Engineer: The target is a PTS EIIA type-1 domain-containing protein from Actinomycetaceae.

Target sequence: MRTQVYAPFAGRILLQSQIPDPVFSQGLVGPAFALVPTPSSEFVDVVSPVAGTLTRVMPHAFVVSLGKQTGIMVHLGIDTVKAPEGVFMPVLQQGQQVSAGQTVCRMVPDMLAQVGTSAVSPIVAMGGQFEDVSDTEAQAGQALALLVD

Starting binder: SLNRIFSLLFNRLLLSEEVNEETKKEIKEKAEEFLEEVKDEDEEAEELLKKLIELIENFDDDETKDEAQDELFELMDAVRRFAKRERRRRRRRR

Predicted structure:
């Protein structure tokens, strides 16, 4: 099965080996690449990269399940789990169905490196692999990769 | 290794709205195997594996499932920090 993956926000693509965190860059949580968000001091939408079920929703991360133990995680920044109020804004809730391109939450890109250690935001394949990962900048909702299970 | 069992736990726990009993048993058994391998050798790894086992057992509890999900992501950060410290130790050893 091949699923089109869309960019959850505007940014520059980094390959897995370039992610500044060994848990992500060494594949300990799965095949990954990352987006570095376009700078902004204002909230921007973070959209779901695929259609599916939001099985986990945290302020800084969410997981969309495609079924058959296949899914994708979007993790906003590095070391951002304990970010204070004002960095992330929830929109959808855990358990909801989501369409590709539907806003899941909002974030302030300029704050990611301040509250965490980096604005680099991993996108992780769970139970599958990425193919055809773009090597350019992307706009929110732009085709970015294929998820293959 | 600890990173392998964490990856298994992480993927299995995150992709389902509920984690079925067969999956919990598989992950718990694997974590207990690793616990015996590191017992008395690596206190930090031992403590982290114990937290993973406790998390698995309580993940679906209606009273604590939201807190257990928060703890999983915090545990991911602890594993991340532990992996970074191990890399630094290896580079400085003589």
């Amino acid at each position: 099965m091949r699923t089109q993956v869309y960019a959850p926000f505007a940014g520059r693509i980094l390959l897995q080996s370039q992610i500044p965190d060994p848990v992500f860059s060494q594949g300990l949580v799965g095949p990954a690449f990352a987006l570095v968000p376009t700078p902004s001091s204002e909230f921007v939408d973070v959209v779901s990269p695929v259609a599916g079920t939001l099985t986990r929703v945290m302020p800084h991360a969410f997981v969309v399940s495609l079924g058959k133990q296949t899914g994708i995680m979007v993790h906003l920044g590095i070391d951002t789990v304990k970010a204070p109020e004002g960095v992330f804004m929830p929109v959808l809730q855990q358990g909801q169905q989501v369409s590709a391109g539907q806003t899941v939450c909002r974030m302030v890109p300029d704050m990611l490196a301040q509250v965490g250690t980096s604005a680099v935001s991993p996108i992780v394949a769970m139970g599958g692999q990425f193919e055809d990962v773009s090597d350019t900048e992307a706009q929110a909702g732009q085709a970015l990769a294929l998820l293959v299970d | 290794s600890l990173n392998r069992i964490f990856s298994l736990l992480f993927n299995r726990l995150l992709l389902s709205e509920e984690v079925n009993e067969e999956t919990k048993k598989e992950i718990k058994e694997k974590a207990e195997e690793f616990l015996e391998e590191v017992k008395d050798e690596d206190e930090e790894a031992e403590e982290l594996l114990k937290k993973l086992i406790e998390l698995i057992e309580n993940f679906d509890d209606d009273e604590t499932k939201d807190e257990a999900q928060d703890e999983l992501f915090e545990l991911m950060d602890a594993v991340r920090r532990f992996a970074k410290r191990e890399r630094r130790r290896r580079r400085r050893r003589r």

Analyst: All structures and binding changes here are computed predictions, not measurements.

Engineer: The first design changes the binder's F to Y at position 6, F to Q at 59 and M to Q at 76. These respectively graze the target's V29, meet its R56 and rest against its F24. Is the binder predicted to be stickier?

Analyst: No, less sticky. It has no reliable pose, so the mutations' effects can't be separated.

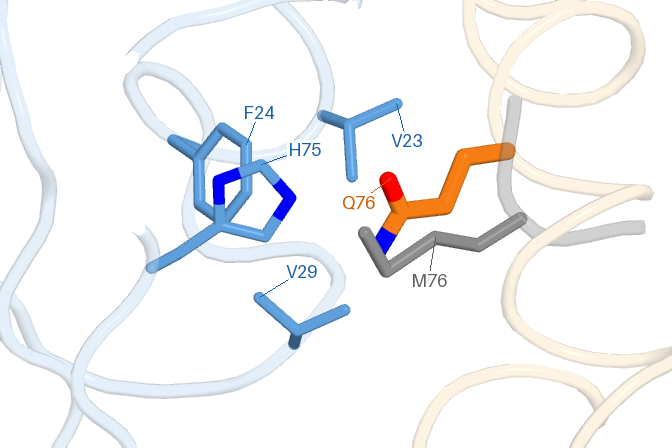
M to Q at binder position 76 near target V23, F24 and V29, with the old side chain gray, the new orange and the target blue. In every panel, a dashed line is a polar contact in that particular model; the text follows the consensus of the predictions, so the two can differ.

Engineer: Next come S to N at position 16, whose backbone hydrogen-bonds to target R56, and M to D at 76, beside target F24. What affinity change is expected?

Analyst: A large decrease, with no dependable pose. Putting a charge against an aromatic ring may be costly, though either mutation could be responsible.

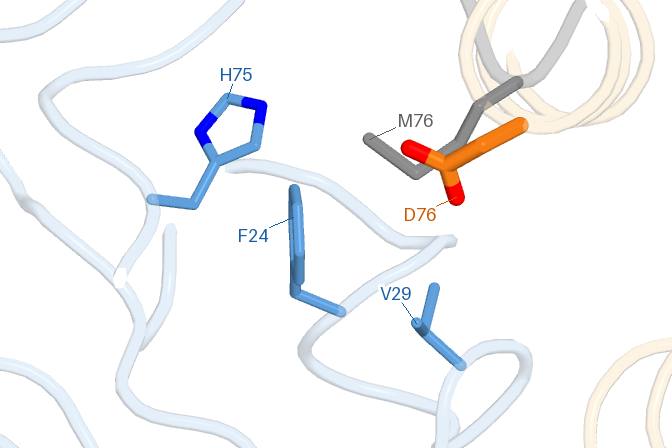
M to D at position 76, with target F24, V29 and H75.

Engineer: Take F to Y at position 10, F to V at 73 and R to E at 87. F10 contacts target V29 and M73, F73 covers target M58, H60, A61, M73 and V81, and R87 brushes target P22 and Q26. Should it stick better?

Analyst: No, predicted binding is far worse and the pose is uncertain. Disturbing both phenylalanines plausibly spoils the hydrophobic fit.

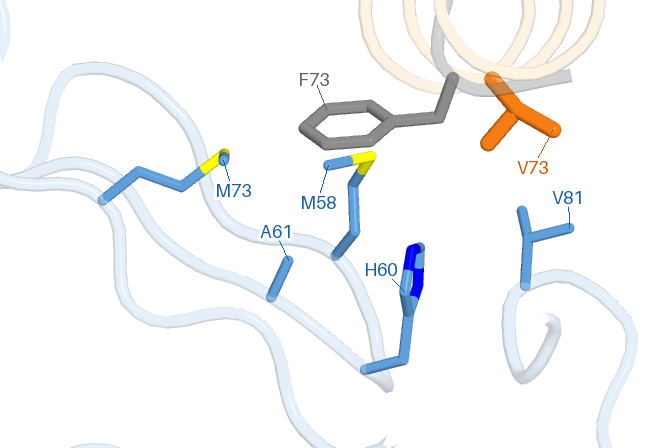
F to V at position 73, with target M58, H60, A61, M73 and V81.

Engineer: Do F to M at position 10 and L to E at 14 make it stickier? F10 meets target V29 and M73, while L14 lies against target R56, V63 and M126.

Analyst: No, it is modelled as much less sticky, without a trustworthy pose. Glutamate may be hard to bury beside V63 and M126, but it isn't tested alone.

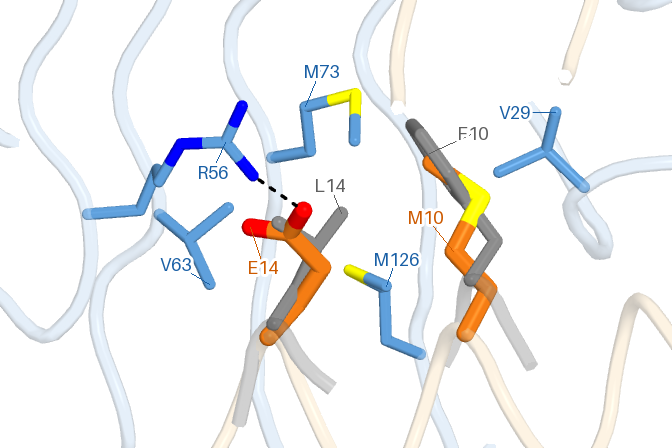
L to E at position 14 and F to M at 10, with target V29, R56, V63, M73 and M126.

Engineer: What is expected from L to F at position 15 and R to H at 80? L15 touches target Q69, G71 and M126, and R80 forms salt bridges with target D21 and D79.

Analyst: A large drop in affinity, and no clear pose. Crowding at 15 or lost charge pairing at 80 could contribute.

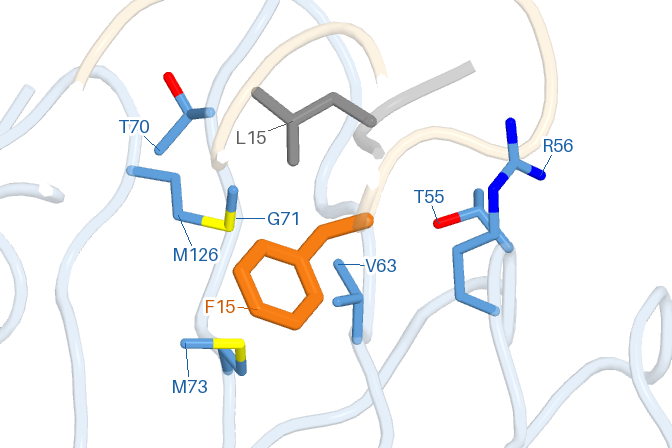
L to F at position 15, laid onto the earlier design's pose, near target T70, G71 and M126.

Engineer: Consider N to A at position 3, L to F at 14 and D to N at 66. N3 touches target L28, L14 meets target R56, V63 and M126, and D66 has no stable partner. Does binding improve?

Analyst: Yes, in the prediction, so this becomes the incumbent. A3 and F14 keep those neighbors, N66 hydrogen-bonds to target R56 and Q94, and binder D70 gains a salt bridge to R56. Binder L13, S16 and F59 let go of that arginine. A better arrangement around it may help, but the credit belongs to the whole set.

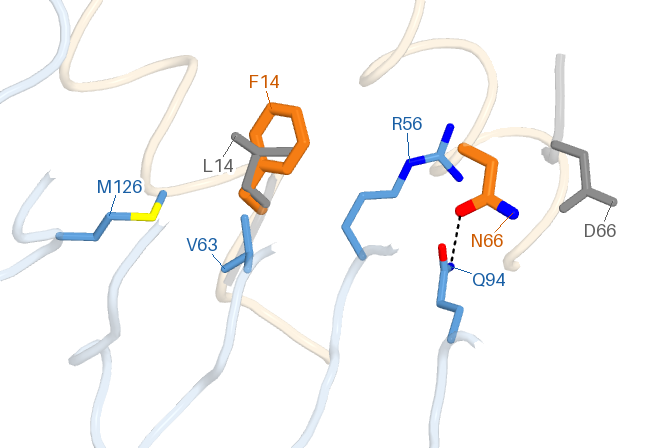
L to F at position 14 and D to N at 66, with target R56, V63, Q94 and M126.

Engineer: Does A to L at position 3, against target L28, make the incumbent stickier?

Analyst: No, it is predicted to be less sticky. Leucine still touches L28, but binder F6 loses target V29, and binder L15 loses target S65 and Q69. The branched side chain may nudge the first helix out of place.

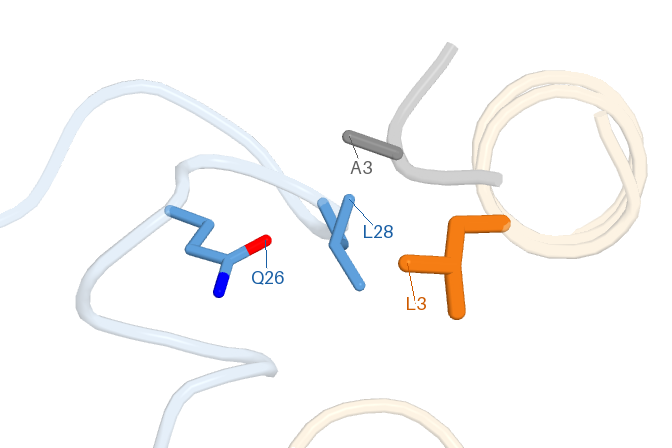
A to L at position 3, with the old binder laid onto the new pose, near target Q26 and L28.

Engineer: What affinity change is expected from F to S at position 6, which contacts target V29, and R to E at 87, which skims target Q26?

Analyst: An increase, and both carry forward. S6 hydrogen-bonds to the backbone of target L28, and binder N11 to that of target Q69. E87 remains peripheral, so serine is the likelier cause, though it isn't isolated.

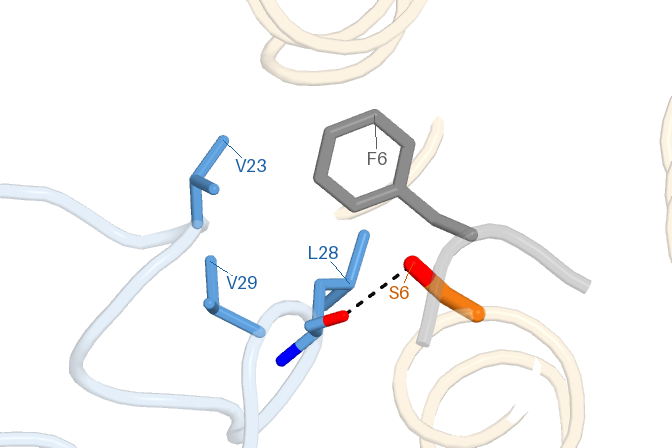
F to S at position 6, with target V23, L28 and V29.

Engineer: V79 of the binder hardly reaches target L28. Does V to M at position 79 help it stick?

Analyst: Yes, computed binding improves, giving a new incumbent. Methionine settles against L28, probably because its longer, flexible chain spans the gap. Binder M76 shifts from target L28 to F24.

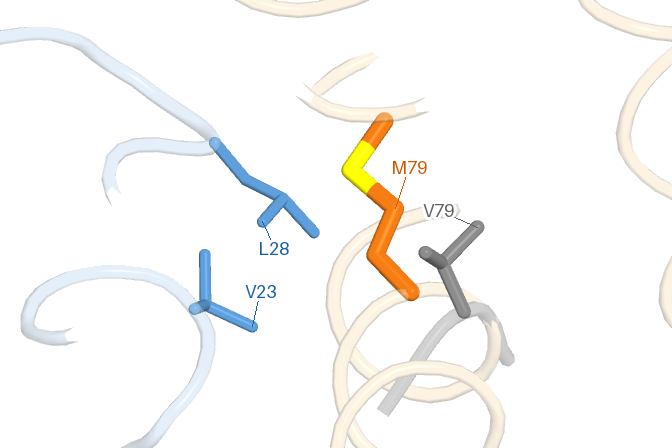
V to M at position 79, with target V23 and L28.

Engineer: Is it stickier with M to Y at position 76, which rests on target V23 and F24?

Analyst: No, far less sticky in the prediction. Tyrosine keeps both contacts and hydrogen-bonds to target D21, but binder F10 loses target M73 and binder N11 loses its hydrogen bonds to the target backbone. The rigid ring may disturb how the first helix sits.

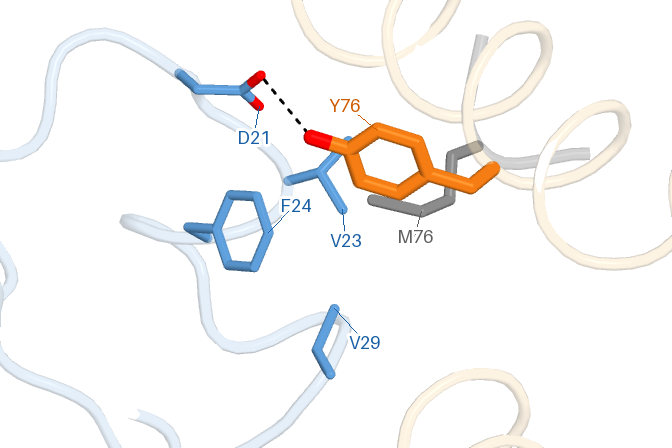
M to Y at position 76, with target D21, V23, F24 and V29.

Engineer: Now A to L at position 83 and R to G at 92. A83 contacts target P22 and Q26, while R92 has no lasting contact. What is the expected affinity change?

Analyst: An increase, making this the incumbent. L83 nestles among target P22, Q26 and L28, while G92 stays unengaged. Added hydrophobic contact is the likely explanation, although the mutations come together.

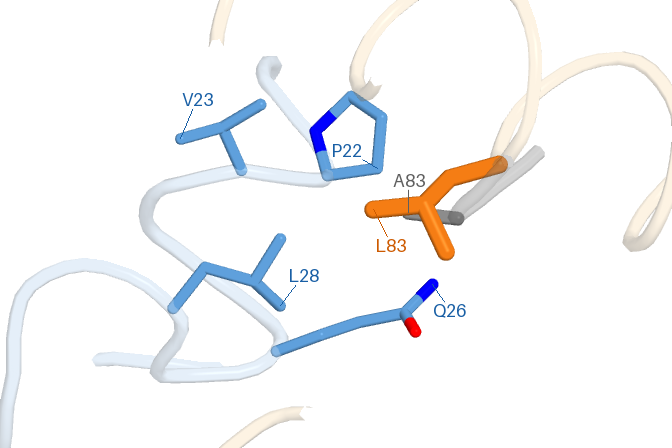
A to L at position 83, with target P22, V23, Q26 and L28.

Engineer: Does A to E at position 3, now beside target G27, make it stick better?

Analyst: No, predicted binding stays roughly level, and alanine remains. Glutamate touches target L28 instead. Its charged tip may reach water, but the contacts don't establish why it is tolerated and leucine isn't.

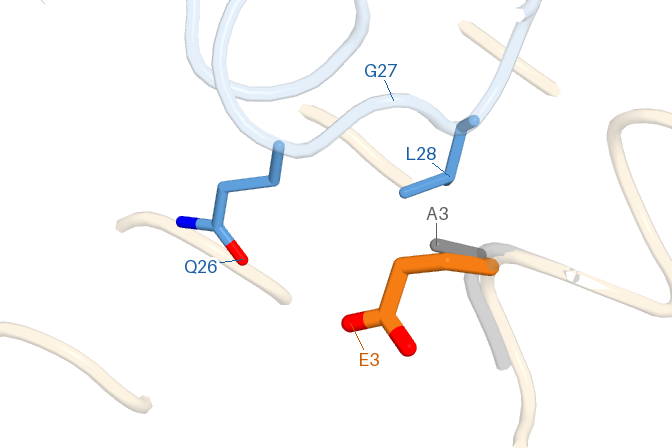
A to E at position 3, with target Q26, G27 and L28.

Engineer: Do Q to K at position 69 and M to K at 76 make it stickier? Binder Q69 hydrogen-bonds to target R56, and M76 lies against target V23 and L28.

Analyst: No, it is computed to be much less sticky. Neither lysine finds a steady partner, and binder R80 loses its packing against target D21 and V23. Positive charge plausibly suits neither the arginine nor the hydrophobic patch.

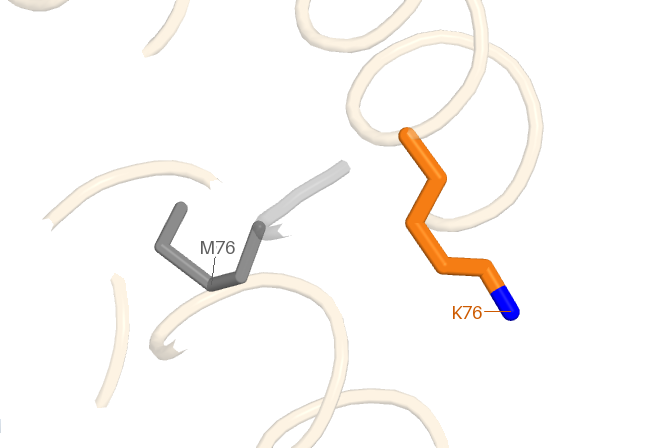
M to K at position 76, with the old binder laid onto the new pose and no target residue near enough to draw.

Engineer: What is expected from N to E at position 11 and R to H at 80? N11 hydrogen-bonds to the backbone of target Q69 and M126, and R80 pairs with target D21 and D79.

Analyst: No affinity change to speak of, so the incumbent stays. E11 touches target G127, and H80 keeps only target P22. The lost polar bonds seem dispensable here, which casts suspicion on phenylalanine at 15 in the earlier histidine design.

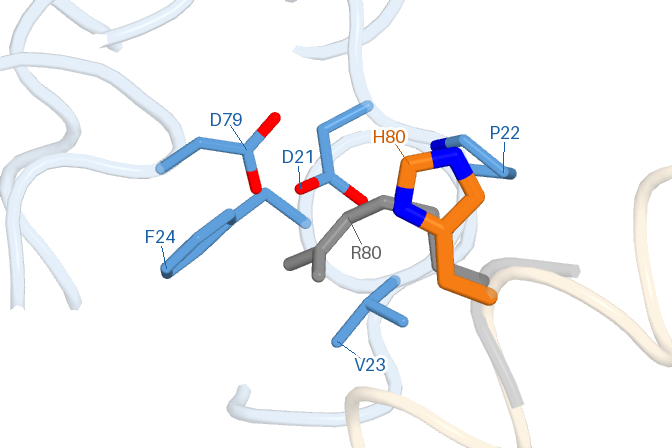
R to H at position 80, with target D21, P22, V23 and D79.

Engineer: Does binding improve with R to V at position 80, the salt-bridging residue, and K to Y at 84, beside target P22?

Analyst: No, modelled binding is about the same, and neither is kept. V80 touches target P22 and V23, and Y84 stays on P22. The salt bridges may offer little over contact with water.

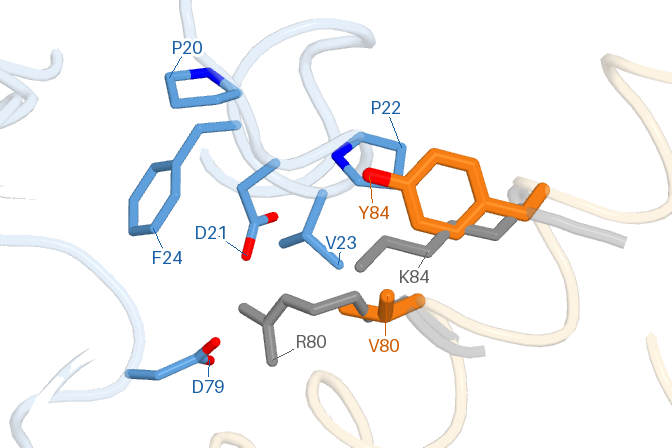
R to V at position 80 and K to Y at 84, with target D21, P22, V23 and D79.

Engineer: Is it stickier with R to K at position 12, which grazes target Q69, and F to L at 73, which contacts target M58 and M73?

Analyst: No, it is predicted to be about equally sticky, so the incumbent holds. K12 remains marginal, and L73 keeps target M58. An aromatic ring at 73 appears optional in this design.

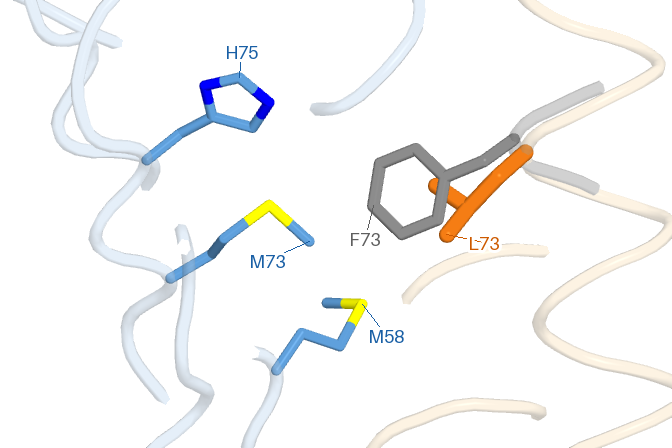
F to L at position 73, with target M58, M73 and H75.

Engineer: Which design is best overall?

Analyst: The incumbent, predicted to bind far better than the start. It carries A3, S6, F14, N66, M79, L83, E87 and G92.

Final binder: SLARISSLLFNRLFLSEEVNEETKKEIKEKAEEFLEEVKDEDEEAEELLKKLIELIENFDDDETKNEAQDELFELMDAMRRFLKREERRRRGRR

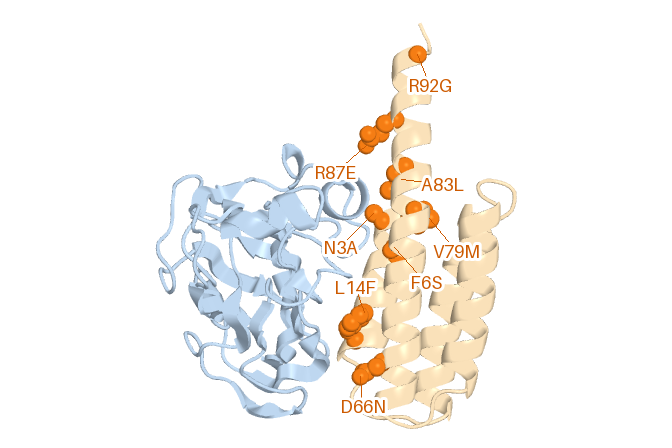
The final complex, with the target pale blue, the binder pale orange and side chains that differ from the start as orange spheres.

Engineer: What does this target want from a binder?

Analyst: The predictions favor hydrophobic side chains along two binder helices. On the first, F10, F14 and L15 gather around target M126, also reaching its V29, V63 and M73, while small, polar S6 bonds to the backbone of its L28. On the fourth, F or L at 73 meets target M58, and M76, M79 and L83 cover the target's P22, V23 and L28. Polar N66 and Q69 and acidic D70 engage target R56.

Binder positions 11, 12, 80 and 84 look more forgiving. The predictions argue against leucine at 3 and tyrosine at 76. On evidence from combined mutations only, they also discourage polar or charged residues at 76, changes to F10, glutamate at 14, phenylalanine at 15 and lysine at 69.